Nanobody variants against a Planctomycetota metallopeptidase family protein

Target sequence: MPATVHPRERDVFDGLLEEEIEALPAPWTAWLEEVAVIVEDRVPPAIAEDMGLTADEAEGLLGLHTGVPLTERSVEDPASLPPEVRLFRAGLLAHAGWSRRRDSPATRARLAEQIRVTLLHELGHHAGLDEDDLDEAGYG

Starting nanobody, numbered sequentially along its chain: EVQLVESGGGLVQPGRSLTLSCAASGFTSNPYAVGWYRQAPGKQRELVAAILGGITYYADSVKGRFTISRDNAKNSIYLQMNSLRPEDTALYYCAALDLYPNEVYWGQGTQVTVSS

Predicted complex (target, then binder):
């Protein structure tokens, strides 16, 4: 039984995401207008299959950038949609260690930071950066 | 340690051009984003231009006149400033932005003065 993300947890997540986007200075806000930011509870099975992810890898995924939505690939739409940045609530909540039972200013701050870092990491992929370009925290 | 060193500032007449350069060193990998800021006397430091991978940002006041570029092989950031105006007079700072811990590293600045 992988629990669904509780509505309260979605509210906290979405509120923190909104706050983080509002706090970004001018270059980030202009660049974020170039992509669709999509929030999902979990990685959709079609995306997990396309990426060759195991169930554990899919459950832990924090974010993803794609150039074309998966639904458009199957519909053969001649007009393309904007690139997407996806954030996954379940992965980010678990990674940050925030839950309804572990709710404190410190865990909220950690969740907000992880949301921001993941959002900007995926924006970096939109900008053409690879994982070596984006490797920051664990190196050095 | 991280260092950013600007060069290329000077005194020029209105309508002329300057190229600012910024040499970056001490980074273990290329910074997430880089930019140029400026501070005129008595004013707040303001963002002029930024570059992240293949995408750029320009302040409205410099669009069409300034171009930011980046050479990762040389660890250098450039600002080409064309059609300079007196209101461009400022101390210009190179900046490097890390993704985590979300810090901005600053150079010492190079003075640009646009005057008759």

Every structure and binding outcome here is predicted, not measured.

Round 1. Which direction does binding move with T28S+G54R+T56D? Result: Predicted binding moves sharply downward, with no reliable bound arrangement. Originally, binder G54 and T56 make backbone hydrogen bonds to target A127 and W31, while T28 lacks a steady partner. New charges may suit this nonpolar patch poorly. The starting design remains the parent sequence, the best so far.

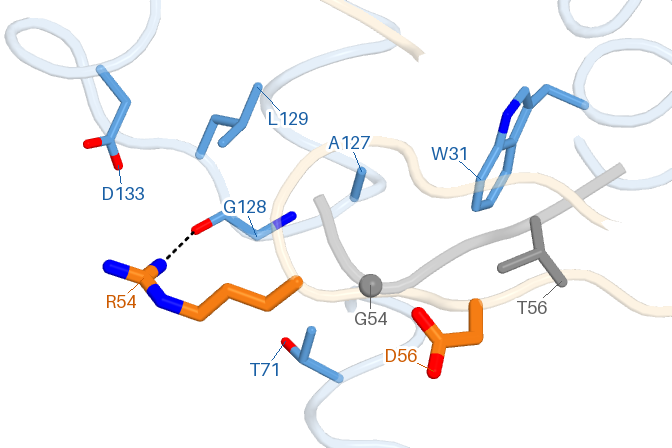
G54R+T56D near target W31 and A127, with old side chains gray, new ones orange and target residues blue. These views use one predicted model apiece and draw its polar contacts as dashes; the text counts only contacts that most of the models share.

Round 2. How does G54S alter recognition of the target? Result: Predicted recognition is essentially unchanged. Serine keeps the backbone bond to target A127 and adds another, while binder Y57 loses target A26. The mutation is not kept.

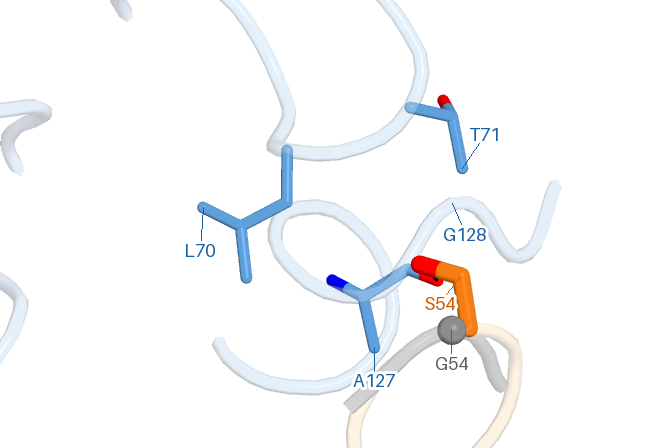
G54S near target A127 and G128.

Round 3. What binding outcome is expected from Y32V+T56F+Y100H? Result: Binding is expected to be severely impaired, with no dependable placement. In the parent sequence, Y32 meets target W28, L129 and L134 and hydrogen-bonds to L120's backbone; binder T56 bonds to target W31, and Y100 meets target E113. Valine lacks tyrosine's reach and hydroxyl, though any of the three mutations may contribute.

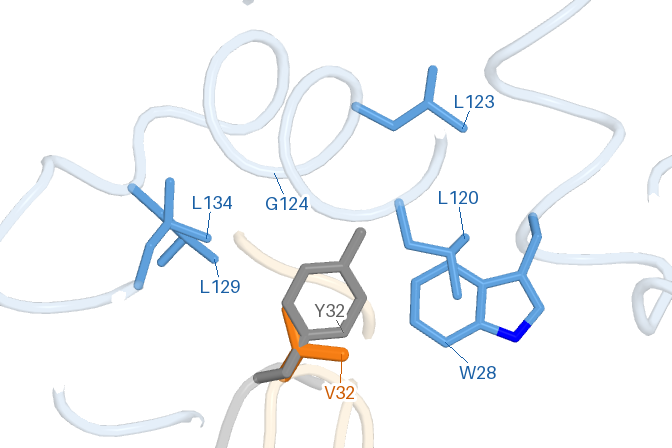
Y32V among target W28, L120, L129 and L134.

Round 4. Is the N30D variant expected to bind less well than the parent sequence? Result: Yes, weaker binding is predicted, and the complex becomes uncertain. Binder N30 has no steady target partner, so contacts do not explain this.

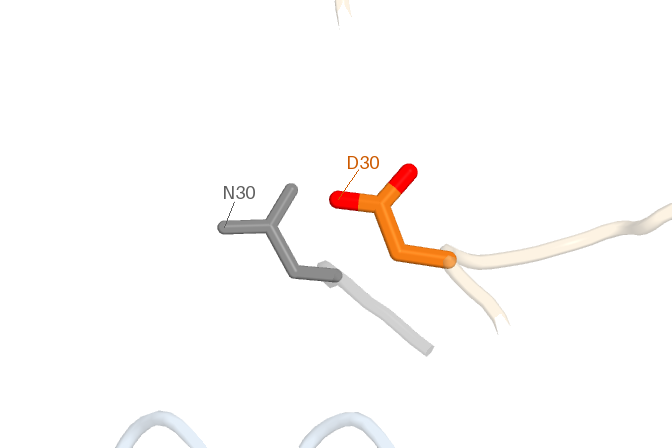
N30D, with no target residue close enough to draw.

Round 5. Would I55F be worth keeping? Result: No, predicted binding declines. Isoleucine lies against target W31 and A127, whereas the phenylalanine variant cannot be placed reliably. A rigid ring may fit this space poorly.

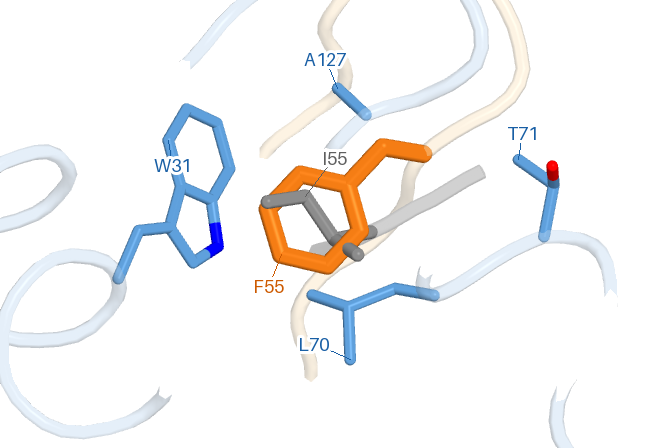
I55F near target W31, L70 and A127.

Round 6. Does P101L lose or gain predicted affinity? Result: It loses predicted affinity heavily, leaving no convincing complex. Binder P101 makes no steady target contact, so the cause may lie in the shape of its loop, CDR3.

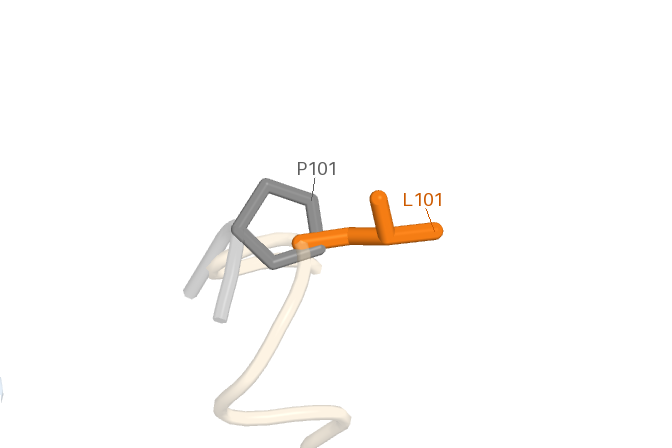
P101L, with the variant overlaid on the earlier design's pose.

Round 7. Which way does binding move with L97W? Result: Upward, in the prediction. Both side chains rest against target W28, but tryptophan's broad ring plausibly covers it better. L97W enters the parent sequence.

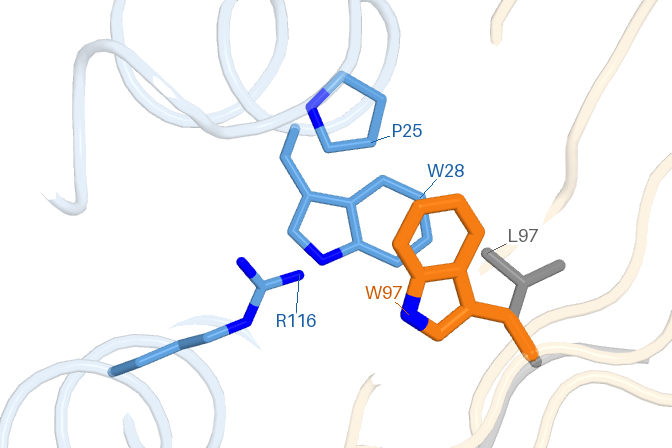
L97W near target P25, W28 and R116.

Round 8. How does A50R+Y57R+Y100N alter recognition? Result: Modelled recognition worsens greatly, and no trustworthy complex emerges. Binder A50 and Y57 normally cover target P27 and W31, while Y100 meets target E113 and V117. Two arginines on a nonpolar surface are a plausible liability, although Y100N may share the blame.

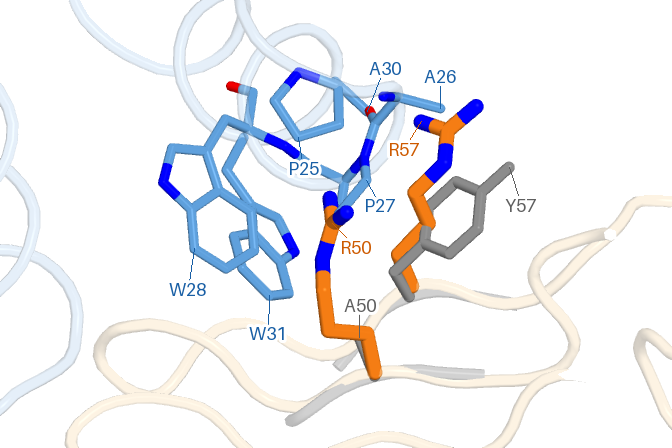
A50R+Y57R overlaid on the earlier pose, near target P27, A30 and W31.

Round 9. What should we expect of L99I? Result: Predicted binding is comparable to that of the parent sequence. Leucine only grazes target L120, A137 and Y139; isoleucine settles against L120 without a clear benefit. The parent sequence retains leucine.

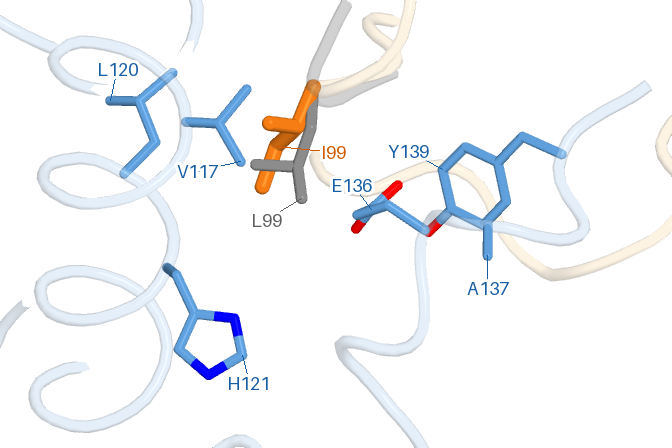
L99I near target L120, A137 and Y139.

Round 10. Is the Y32N variant expected to bind less well than the parent sequence? Result: Yes, far weaker binding is predicted, with no credible placement. The tyrosine now touches target W28, L120, L129, L134 and A137 and bonds to L120's backbone. Small, polar asparagine probably cannot fill this hydrophobic pocket or reach that backbone.

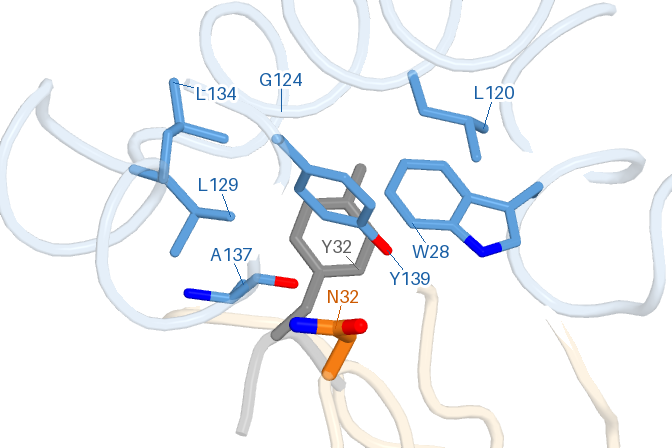
Y32N among target W28, L120, L129 and L134.

Round 11. Would I55L+L99I+Y100D be worth adopting? Result: Yes, predicted binding improves. Binder L55 retains target W31, L70 and A127 and adds H126. I99 replaces glancing contacts with firmer ones to target L120 and H121. D100 trades target E113 and V117 for a salt bridge to R116. L99I alone changes little, and the credit cannot be divided. All three join W97 in the parent sequence.

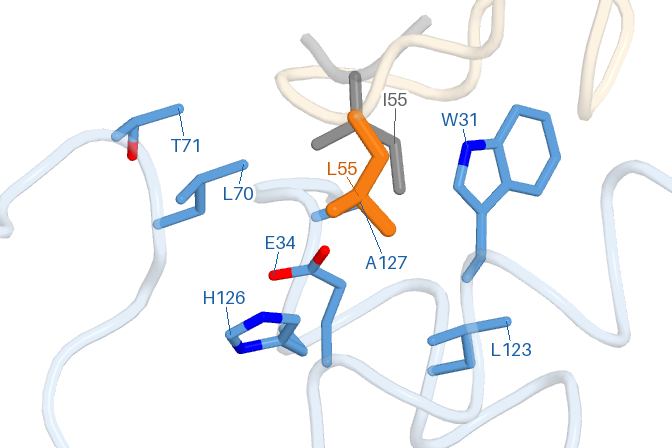
I55L near target W31, L70, H126 and A127.

Round 12. Does S29K+P31L+P101W gain or lose predicted affinity? Result: It loses predicted affinity. K29 gives up serine's hydrogen bond to target E136's backbone, and L31 merely brushes target D133. W101 loses the contacts proline now makes with target P25, W28 and L120. Binder Y32 also disengages from target W28 and L120, suggesting that loop changes can disturb this anchor.

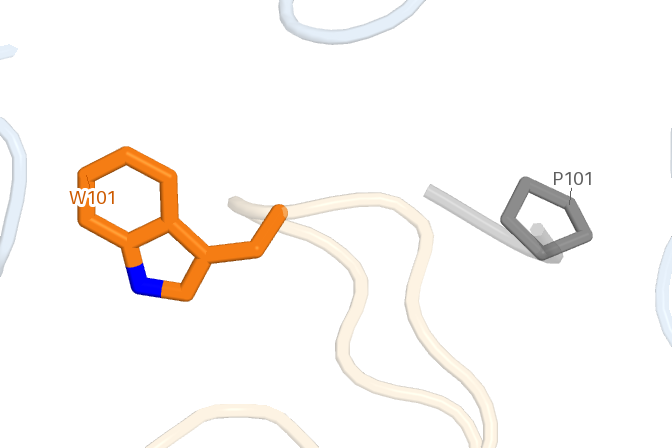
P101W, with the old binder overlaid on the new pose.

Round 13. Where does binding go with L52Y+G54S+L55F? Result: Steeply downward in the prediction, with no settled complex. Binder L52 normally contacts target W31, L123, A127 and L129, with L55 sharing W31 and A127. Earlier, serine at 54 is tolerated and phenylalanine at 55 is not, so crowding by rings is a reasonable inference.

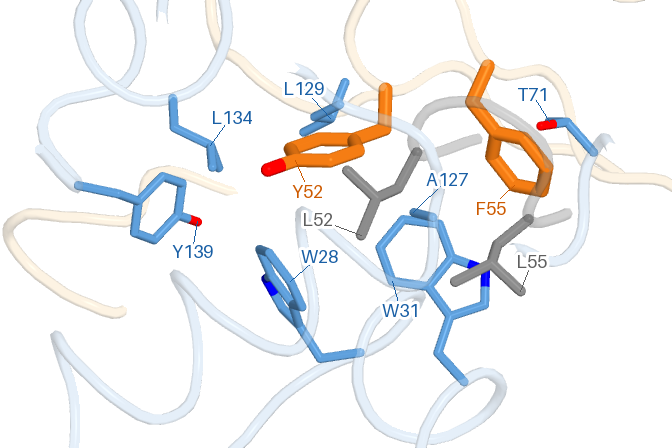
L52Y+L55F near target W31, A127 and L129.

Round 14. How does I51L+L52I+D98S affect recognition? Result: Predicted recognition worsens drastically, leaving the placement uncertain. Binder I51 and D98 only skim target W31 and A137, respectively, whereas L52 is well embedded. Isoleucine branches closer to the backbone and might spoil that fit, but its effect is not isolated.

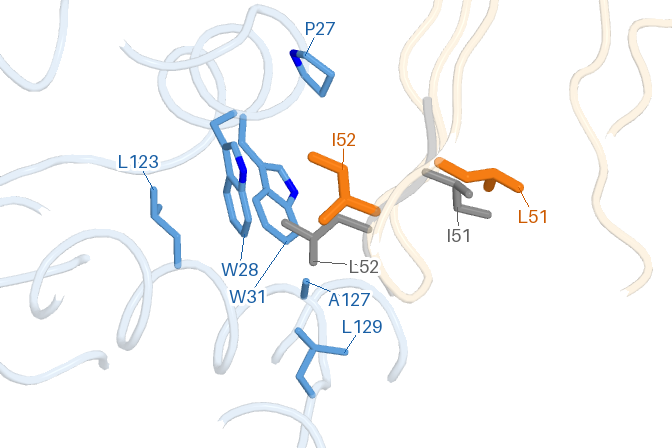
I51L+L52I near target W31, L123 and L129.

Round 15. What outcome is expected from W97L+D100Y+P101G? Result: Binding is expected to improve. L97 keeps target W28 and adds a backbone hydrogen bond to Y139. Y100 exchanges the salt bridge for a backbone bond to target R116 and contacts with E113 and V117. G101 replaces proline's nonpolar contacts with a backbone bond to target W28. Binder F27 and Y32 also gain target Y139, and T28 gains target E136. Glycine may let the loop resettle, though no mutation earns sole credit. All three enter the parent sequence.

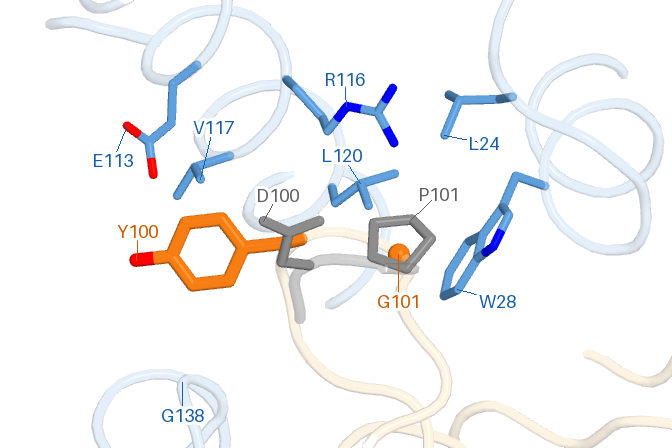
D100Y+P101G near target W28, E113, R116 and V117.

Round 16. Is the G53Y+D98L+I99L variant expected to bind less well? Result: Yes, much weaker binding is predicted, without a reliable complex. Binder G53 lightly touches target A127 and L129, and D98 meets target Y139. I99 contacts target L120, H121 and A137, bonding to the last through its backbone. Leucine at 99 is tolerated earlier, so suspicion leans toward bulk at 53 or the lost aspartate.

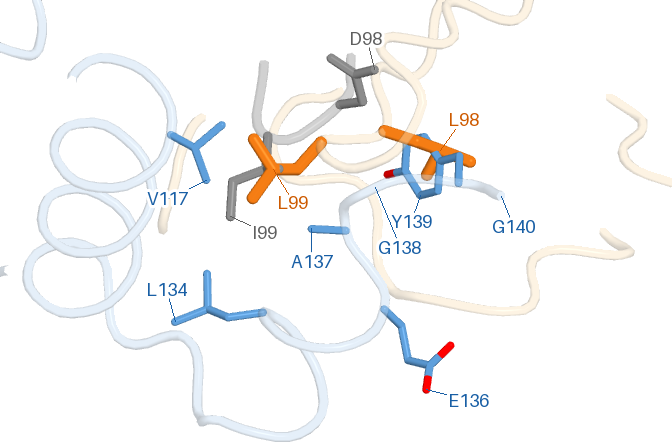
D98L+I99L overlaid on the earlier pose, near target A137 and Y139.

Round 17. Would T28I+P31S+G101R be worth keeping? Result: No, predicted binding declines, and the binder shifts. I28 loses target E136, while R101 forfeits glycine's bond to target W28 for faint contacts elsewhere. Binder S31 and N30 gain target L134 and D133, respectively, but Y32 loses target W28 and its bond to L120. The gains apparently fail to compensate.

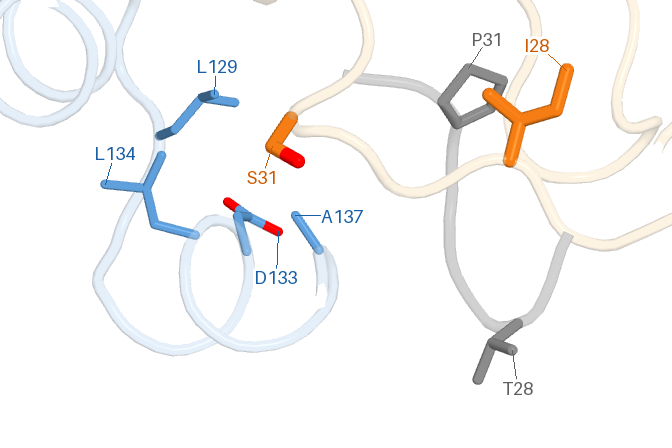
T28I+P31S near target D133 and L134, with the old binder overlaid on the new pose.

The best design overall comes from round 15 and differs from the start by I55L+L99I+P101G. It is predicted to bind far better than the start, with a confidently modelled interface.

Final sequence: EVQLVESGGGLVQPGRSLTLSCAASGFTSNPYAVGWYRQAPGKQRELVAAILGGLTYYADSVKGRFTISRDNAKNSIYLQMNSLRPEDTALYYCAALDIYGNEVYWGQGTQVTVSS

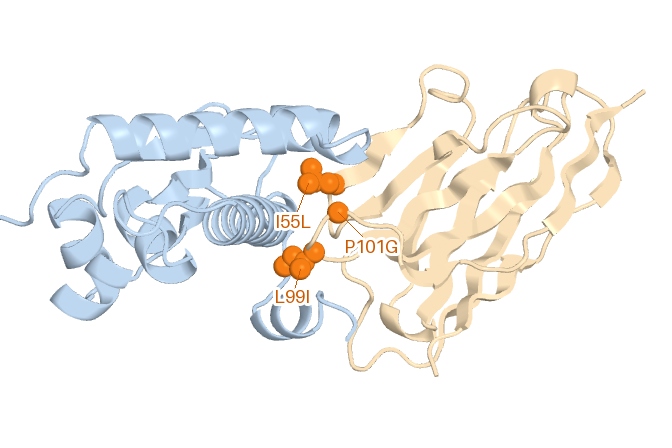
The final complex, with the target pale blue, the binder pale orange and side chains that differ from the start as orange spheres.

What, then, does this target want? The predictions favor tyrosine at binder position 32, filling the pocket of target W28, L120, L129 and L134 while making hydrogen bonds. Around target W31 and A127, they favor leucines at binder 52 and 55 and a small residue at 54, with A50 and Y57 covering target P27 and W31. In CDR3, they favor a hydrophobic residue at 97 against target W28, and I99, Y100 and G101 together, combining side-chain contact along the target's E113 to H121 helix with backbone hydrogen bonds. Binder F27, D98, V104 and Y105 gather around target Y139.

Single mutations argue against asparagine at binder 32, phenylalanine at 55, leucine at 101 and aspartate at 30. Less decisively, since the mutations come in groups, the predictions also disfavor new charges or bulky rings in CDR2 and other large side chains at 101.